Biochemist: The target is holo-[acyl-carrier-protein] synthase from Eubacteriales.

Target sequence: MIYGIGVDMVDISEFENLVKKLGKCFIEATFTKKEVELSVQHPEPIRFLAERFAVKEAVFKAIAHHTKAKTFDFRIVETLDDEARKPYVSINDSFKLIVEEAGICSIMVSLAKEKDYTIAFVIAQGA

Starting binder: NSLEELKRLIKYGNDFVRKMARRYLPLIPDVKKVAGDNGDPDSFVYEDLAEFLLKRLRRFRDSIR

Structural biologist: All the structures and binding outcomes here are computed, not measured.

Biochemist: The first round puts glutamate in place of the binder's Phe44, a third-helix residue with no steady target contact. How does that alter recognition?

Structural biologist: Predicted recognition improves, and this becomes the parent sequence. Glu44 makes no steady contact either, so the interface doesn't explain the gain.

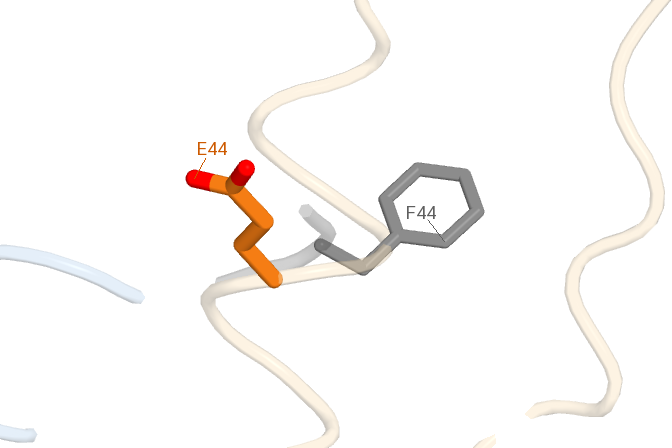
Glutamate in place of Phe44, with the old side chain gray and the new one orange; target residues, blue in the close-ups, are too distant to appear here. Here and below, any dashes link polar atoms that lie close in one sampled model; only those that persist from model to model count as bonds in the text.

Biochemist: Next come arginine in place of Phe16, which rests against target His65 from the second helix, and glutamate in place of Asp48, which pairs with target Lys21 from the third. Would you expect them to help?

Structural biologist: Yes, they should, and both enter the parent sequence. Arg16 only grazes the target's Phe60, Lys61 and His65, Glu48 keeps the salt bridge, and binder Arg23 gains contact with target Phe72. Glutamate's longer reach may suit Lys21, but either substitution could be responsible.

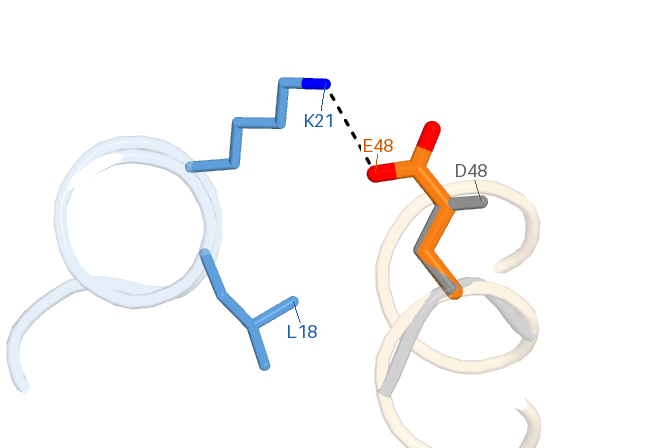
Glutamate in place of Asp48, beside target Leu18 and Lys21.

Biochemist: In the second helix, Arg23 forms a salt bridge with target Glu57 and lies against target Phe60, Phe72 and Phe74. In the third, Phe52 meets target Glu14, Leu18 and Phe53. Would aspartate in place of Arg23 and tryptophan in place of Phe52 be a step backward?

Structural biologist: Yes, predicted binding worsens sharply, so the parent stays. Trp52 sits against the target's Phe15, Leu18 and Phe53. Asp23 touches target Phe60 and Phe72, hydrogen bonding to the latter's backbone, but loses the salt bridge. I suspect the acid near Glu57, though this pair can't establish that.

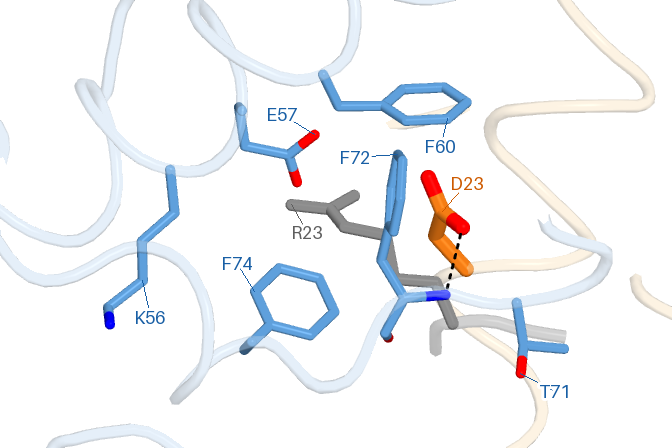
Aspartate in place of Arg23, with target Glu57, Phe60, Phe72 and Phe74.

Biochemist: Take aspartate in place of Arg23 again, with phenylalanine in place of Met20, which touches the target's Phe60 and Lys61. Does that reduce affinity?

Structural biologist: Yes, predicted affinity falls steeply, and neither is kept. The binder has no reliable placement, so I can't read new contacts. Charge reversal is a plausible cause, though a rigid ring at position 20 might also fit poorly.

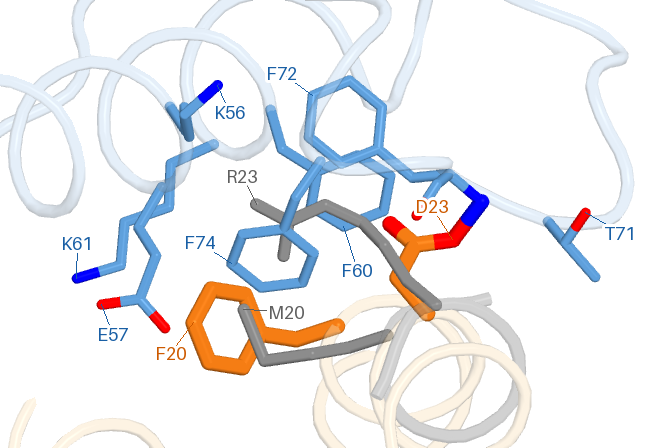
Aspartate in place of Arg23 and phenylalanine in place of Met20, near target Glu57, Phe60 and Lys61.

Biochemist: The third helix's Leu49 nestles among target Leu18, Leu22 and Phe26. Good or bad for binding: phenylalanine in place of Leu49?

Structural biologist: Bad, by prediction, so leucine stays. Phe49 meets the same residues, and binder Glu48 adds contact with target Leu18, so lost contacts don't explain it. This hydrophobic patch may suit leucine's shape better than a larger, flat ring.

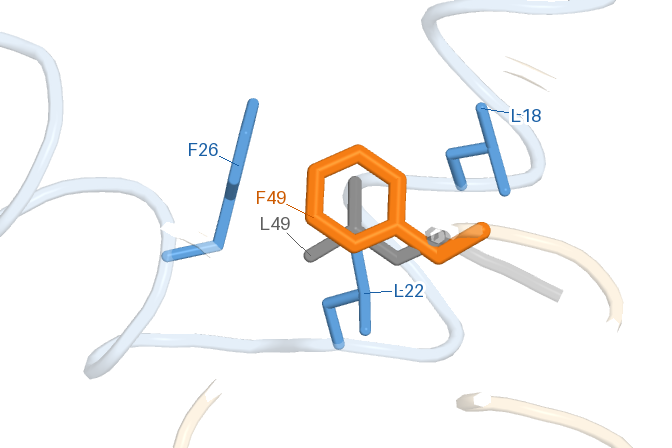
Phenylalanine in place of Leu49, among target Leu18, Leu22 and Phe26.

Biochemist: Binder Lys19 touches target Phe60 and hydrogen bonds to the backbone of target Ala64 and Thr67, while Lys55 pairs with target Glu14. How is recognition altered by tyrosine in place of Lys19 and arginine in place of Lys55?

Structural biologist: Predicted recognition is about the same, and the parent stands. Tyr19 lies along those same target residues, now hydrogen bonding to Phe60's backbone, and Arg55 keeps the salt bridge. Binder Val31 gains target Cys25 and Phe26, while Arg23 loses Glu57 and Phe74. Gains and losses may cancel.

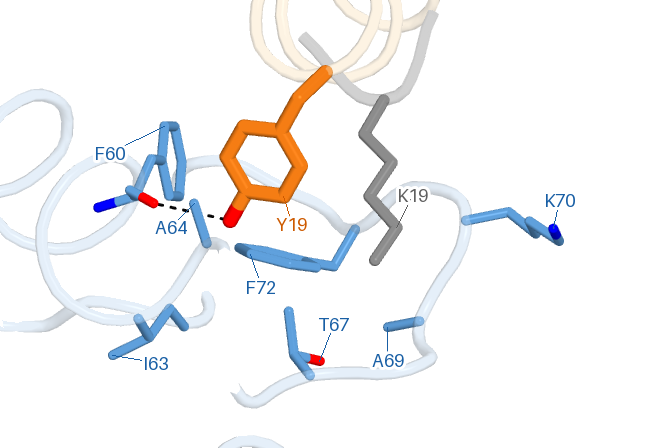
Tyrosine in place of Lys19, near target Phe60, Ala64 and Thr67.

Biochemist: Would you expect aspartate in place of Arg23, the partner of target Glu57, to help alongside phenylalanine in place of Leu49, at the hydrophobic patch?

Structural biologist: No, they should hinder engagement severely, and both are dropped. No dependable complex emerges. Phe49 alone does less damage, so the extra loss points to Asp23, probably because a short acid replaces a long, positive side chain near Glu57.

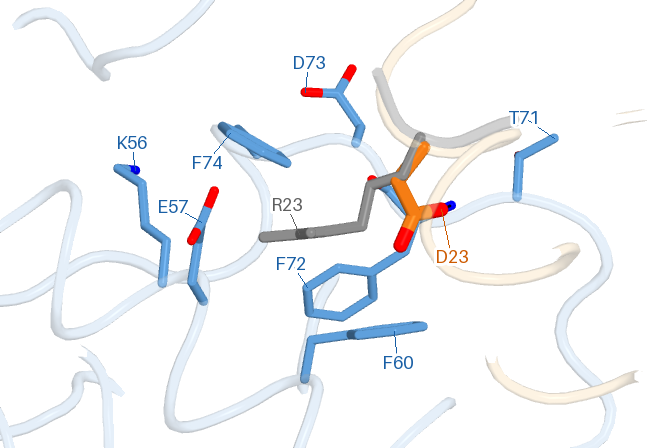
Aspartate in place of Arg23, with target Glu57, Phe60, Asp73 and Phe74.

Biochemist: Binder Tyr24 hydrogen bonds to target Glu57 and leans on target Phe74, and Val45 touches target Lys21 and Leu22. Would isoleucine in place of Tyr24 and tyrosine in place of Val45 be a step backward?

Structural biologist: Yes, a large one in the predictions, so the parent holds. The binder's position becomes uncertain. Isoleucine has neither tyrosine's hydroxyl nor its ring, which could matter, but the added bulk at 45 may contribute.

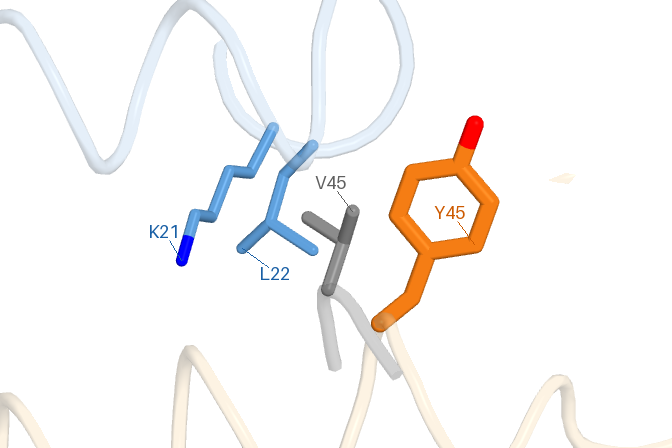
Tyrosine in place of Val45, beside target Lys21 and Leu22.

Biochemist: Now it's lysine in place of Tyr24, with phenylalanine in place of Leu27, which contacts target Ala29 and Phe74 from the second helix. Does that reduce affinity?

Structural biologist: Yes, computed affinity drops greatly, and neither carries forward. There is no trustworthy arrangement to inspect. Lysine could in principle pair with target Glu57, so perhaps charge can't replace the ring, or Phe27 crowds its neighbours.

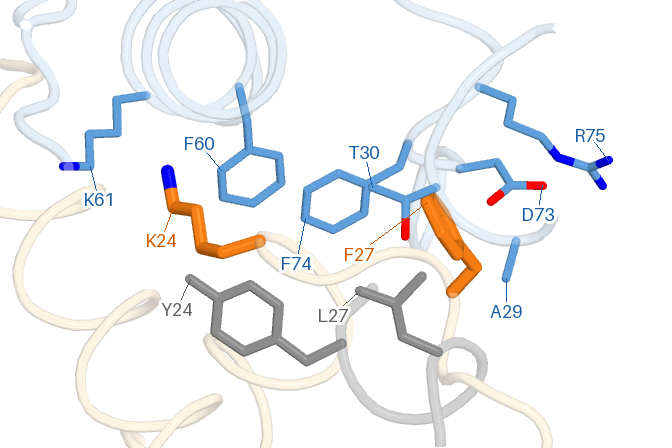
Phenylalanine in place of Leu27 and lysine in place of Tyr24, near target Ala29, Thr30, Phe60 and Phe74.

Biochemist: Good or bad for binding: tryptophan in place of Phe52, by target Glu14, Leu18 and Phe53, with tyrosine in place of the binder's Phe60, by target Lys61?

Structural biologist: Good, as modelled, and both join the parent sequence. Trp52 hydrogen bonds to target Glu14 and fits against Phe15, Leu18 and Phe53. Tyr60 touches the target's Phe60 as well as Lys61. Tryptophan's ring NH seems suited to a hydrophobic patch with an acidic rim, though I can't divide the credit.

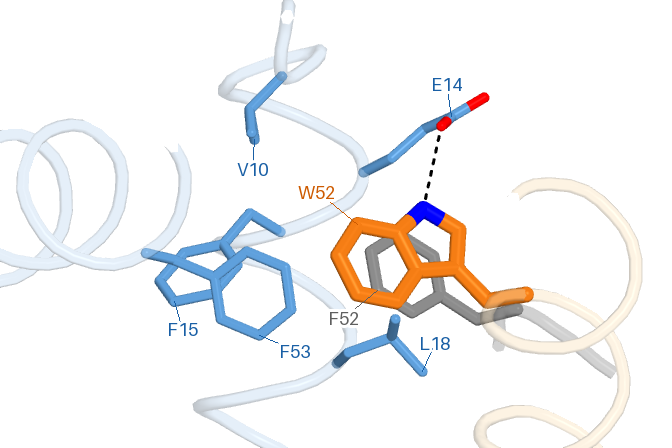
Tryptophan in place of Phe52, with target Glu14, Phe15, Leu18 and Phe53.

Biochemist: In this parent, Arg23 also hydrogen bonds with target Thr71 and the backbone of target Lys56, and Leu49 keeps its hydrophobic neighbours. How do aspartate in place of Arg23 and phenylalanine in place of Leu49 alter recognition here?

Structural biologist: Predicted recognition is far worse, so both are discarded. The binder again finds no convincing position. Trp52 and Tyr60 apparently can't make up for this pair.

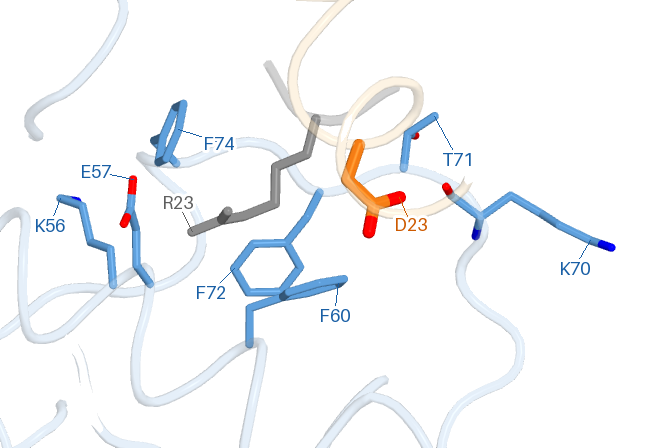
Aspartate in place of Arg23, with target Lys56, Glu57, Thr71 and Phe74.

Biochemist: Leu27 now touches target Ala29, Thr30 and Phe74, while Glu48 rests on target Leu18 and pairs with Lys21. Would you expect methionine in place of Leu27 and alanine in place of Glu48 to help?

Structural biologist: No, they should hinder engagement, and the parent is retained. Met27 keeps target Phe74 but trades Ala29 and Thr30 for Phe26. Ala48 only brushes target Leu18 and cannot form a salt bridge. Either the missing charge or the altered fit could account for it.

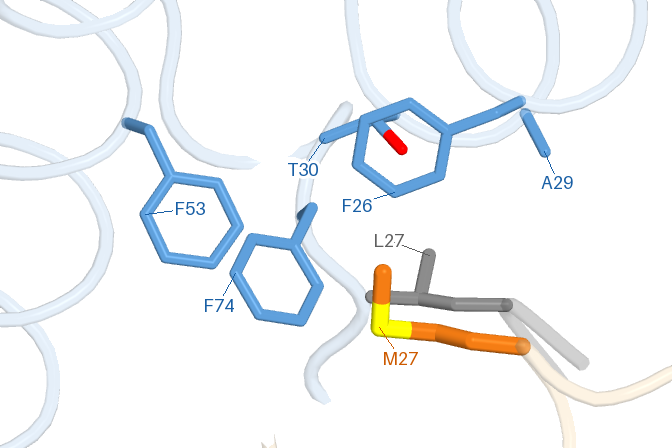
Methionine in place of Leu27, among target Phe26, Ala29, Thr30 and Phe74.

Biochemist: Would glutamate in place of Arg23, facing target Glu57, and valine in place of Trp52, facing target Glu14 and Phe53, be a step backward?

Structural biologist: Yes, modelled binding is much poorer, and neither stays. The complex is too uncertain to describe. Glutamate probably repels Glu57, and valine would lose tryptophan's broad surface and hydrogen bond, so both helices may suffer.

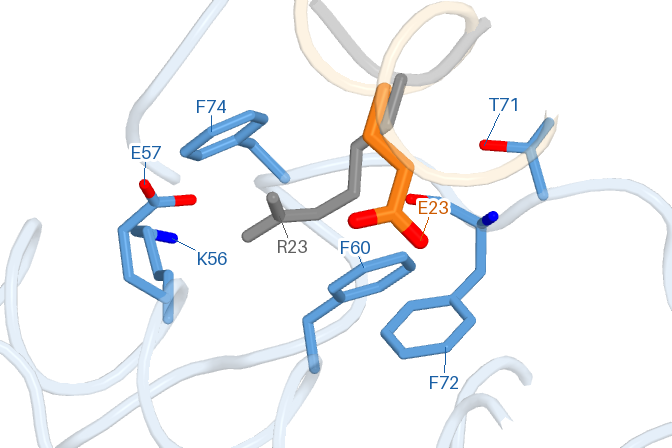
Glutamate in place of Arg23, near target Lys56, Glu57, Phe60 and Phe74.

Biochemist: Does asparagine in place of Val45, which touches target Lys21 and Leu22, reduce affinity?

Structural biologist: No, predicted affinity is roughly unchanged, and the parent keeps valine. Asn45 gives up Leu22 but stays against Lys21 and hydrogen bonds to its backbone. This position seems not to need a hydrophobic side chain.

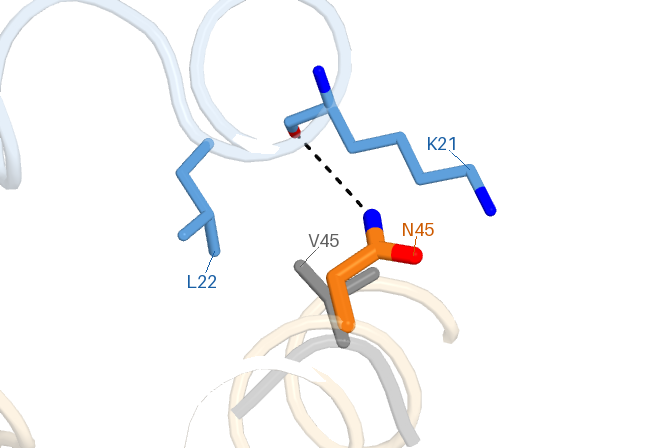
Asparagine in place of Val45, beside target Lys21 and Leu22.

Biochemist: Good or bad for binding: aspartate in place of that same Val45, with tryptophan in place of Tyr46, which touches target Leu22?

Structural biologist: Good, the predictions say, and this becomes the parent sequence. Asp45 only skims the target's Lys21 and Leu22, while Trp46 spreads across Leu22, Cys25 and Phe26. Binder Pro41, in a loop, also reaches Leu22. Wider hydrophobic coverage is a likely reason, though neither substitution appears alone.

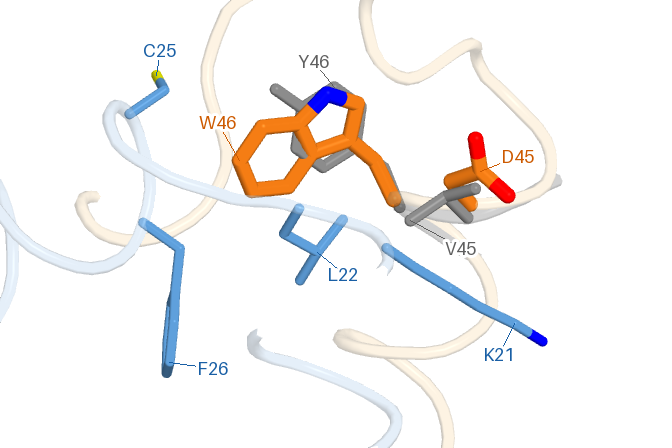
Tryptophan in place of Tyr46 and aspartate in place of Val45, with target Lys21, Leu22, Cys25 and Phe26.

Biochemist: What about glutamine in place of Tyr24, by target Glu57 and Phe74, and leucine in place of Val34, a loop residue without steady target contact? How does recognition change?

Structural biologist: Predicted recognition worsens greatly, and the parent remains. No binding arrangement is credible. Glutamine can hydrogen bond but has no ring. Every replacement of Tyr24 fares badly, suggesting that tyrosine matters, although each comes with a second substitution.

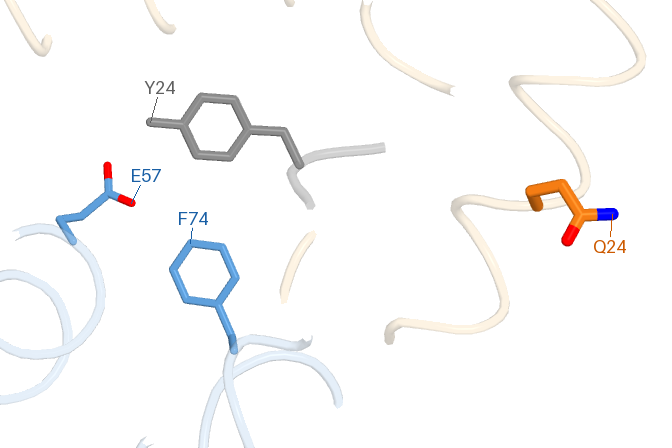
Glutamine in place of Tyr24, with target Glu57 and Phe74.

Biochemist: Which design comes out best overall?

Structural biologist: The one from round fifteen, carrying Arg16, Glu44, Asp45, Trp46, Glu48, Trp52 and Tyr60. Its predicted binding is far better than the starting binder's, and its interface is modelled with confidence.

Final sequence: NSLEELKRLIKYGNDRVRKMARRYLPLIPDVKKVAGDNGDPDSEDWEELAEWLLKRLRRYRDSIR

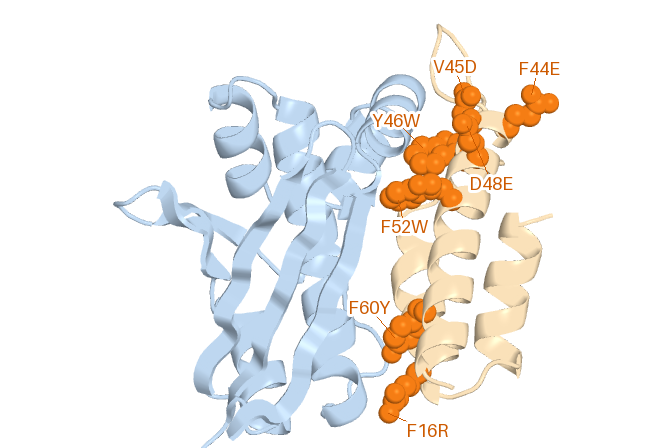
The whole final complex, with the target pale blue, the binder pale orange and side chains that differ from the start as orange spheres.

Biochemist: So what does this target want from a binder?

Structural biologist: On the binder's second helix, the predictions favor arginine at 23 and tyrosine at 24, which combine polar bonds to target Glu57 with contact against target Phe74. Leu27 lies beside them, and Lys19 bonds to the target's backbone.

On the third helix, they favor tryptophans at 46 and 52 with leucine at 49, covering the target's Leu18, Leu22, Phe26 and Phe53. Glutamate at 48 pairs with target Lys21. Arg56, never varied, forms salt bridges with target Asp8 and Glu57. Positions 44 and 45 accept acidic side chains.

They argue against an acid at 23 and phenylalanine at 49. Less certainly, because the evidence comes from paired substitutions, they disfavor replacing Tyr24 or Leu27, shrinking Trp52 and removing the charge at 48.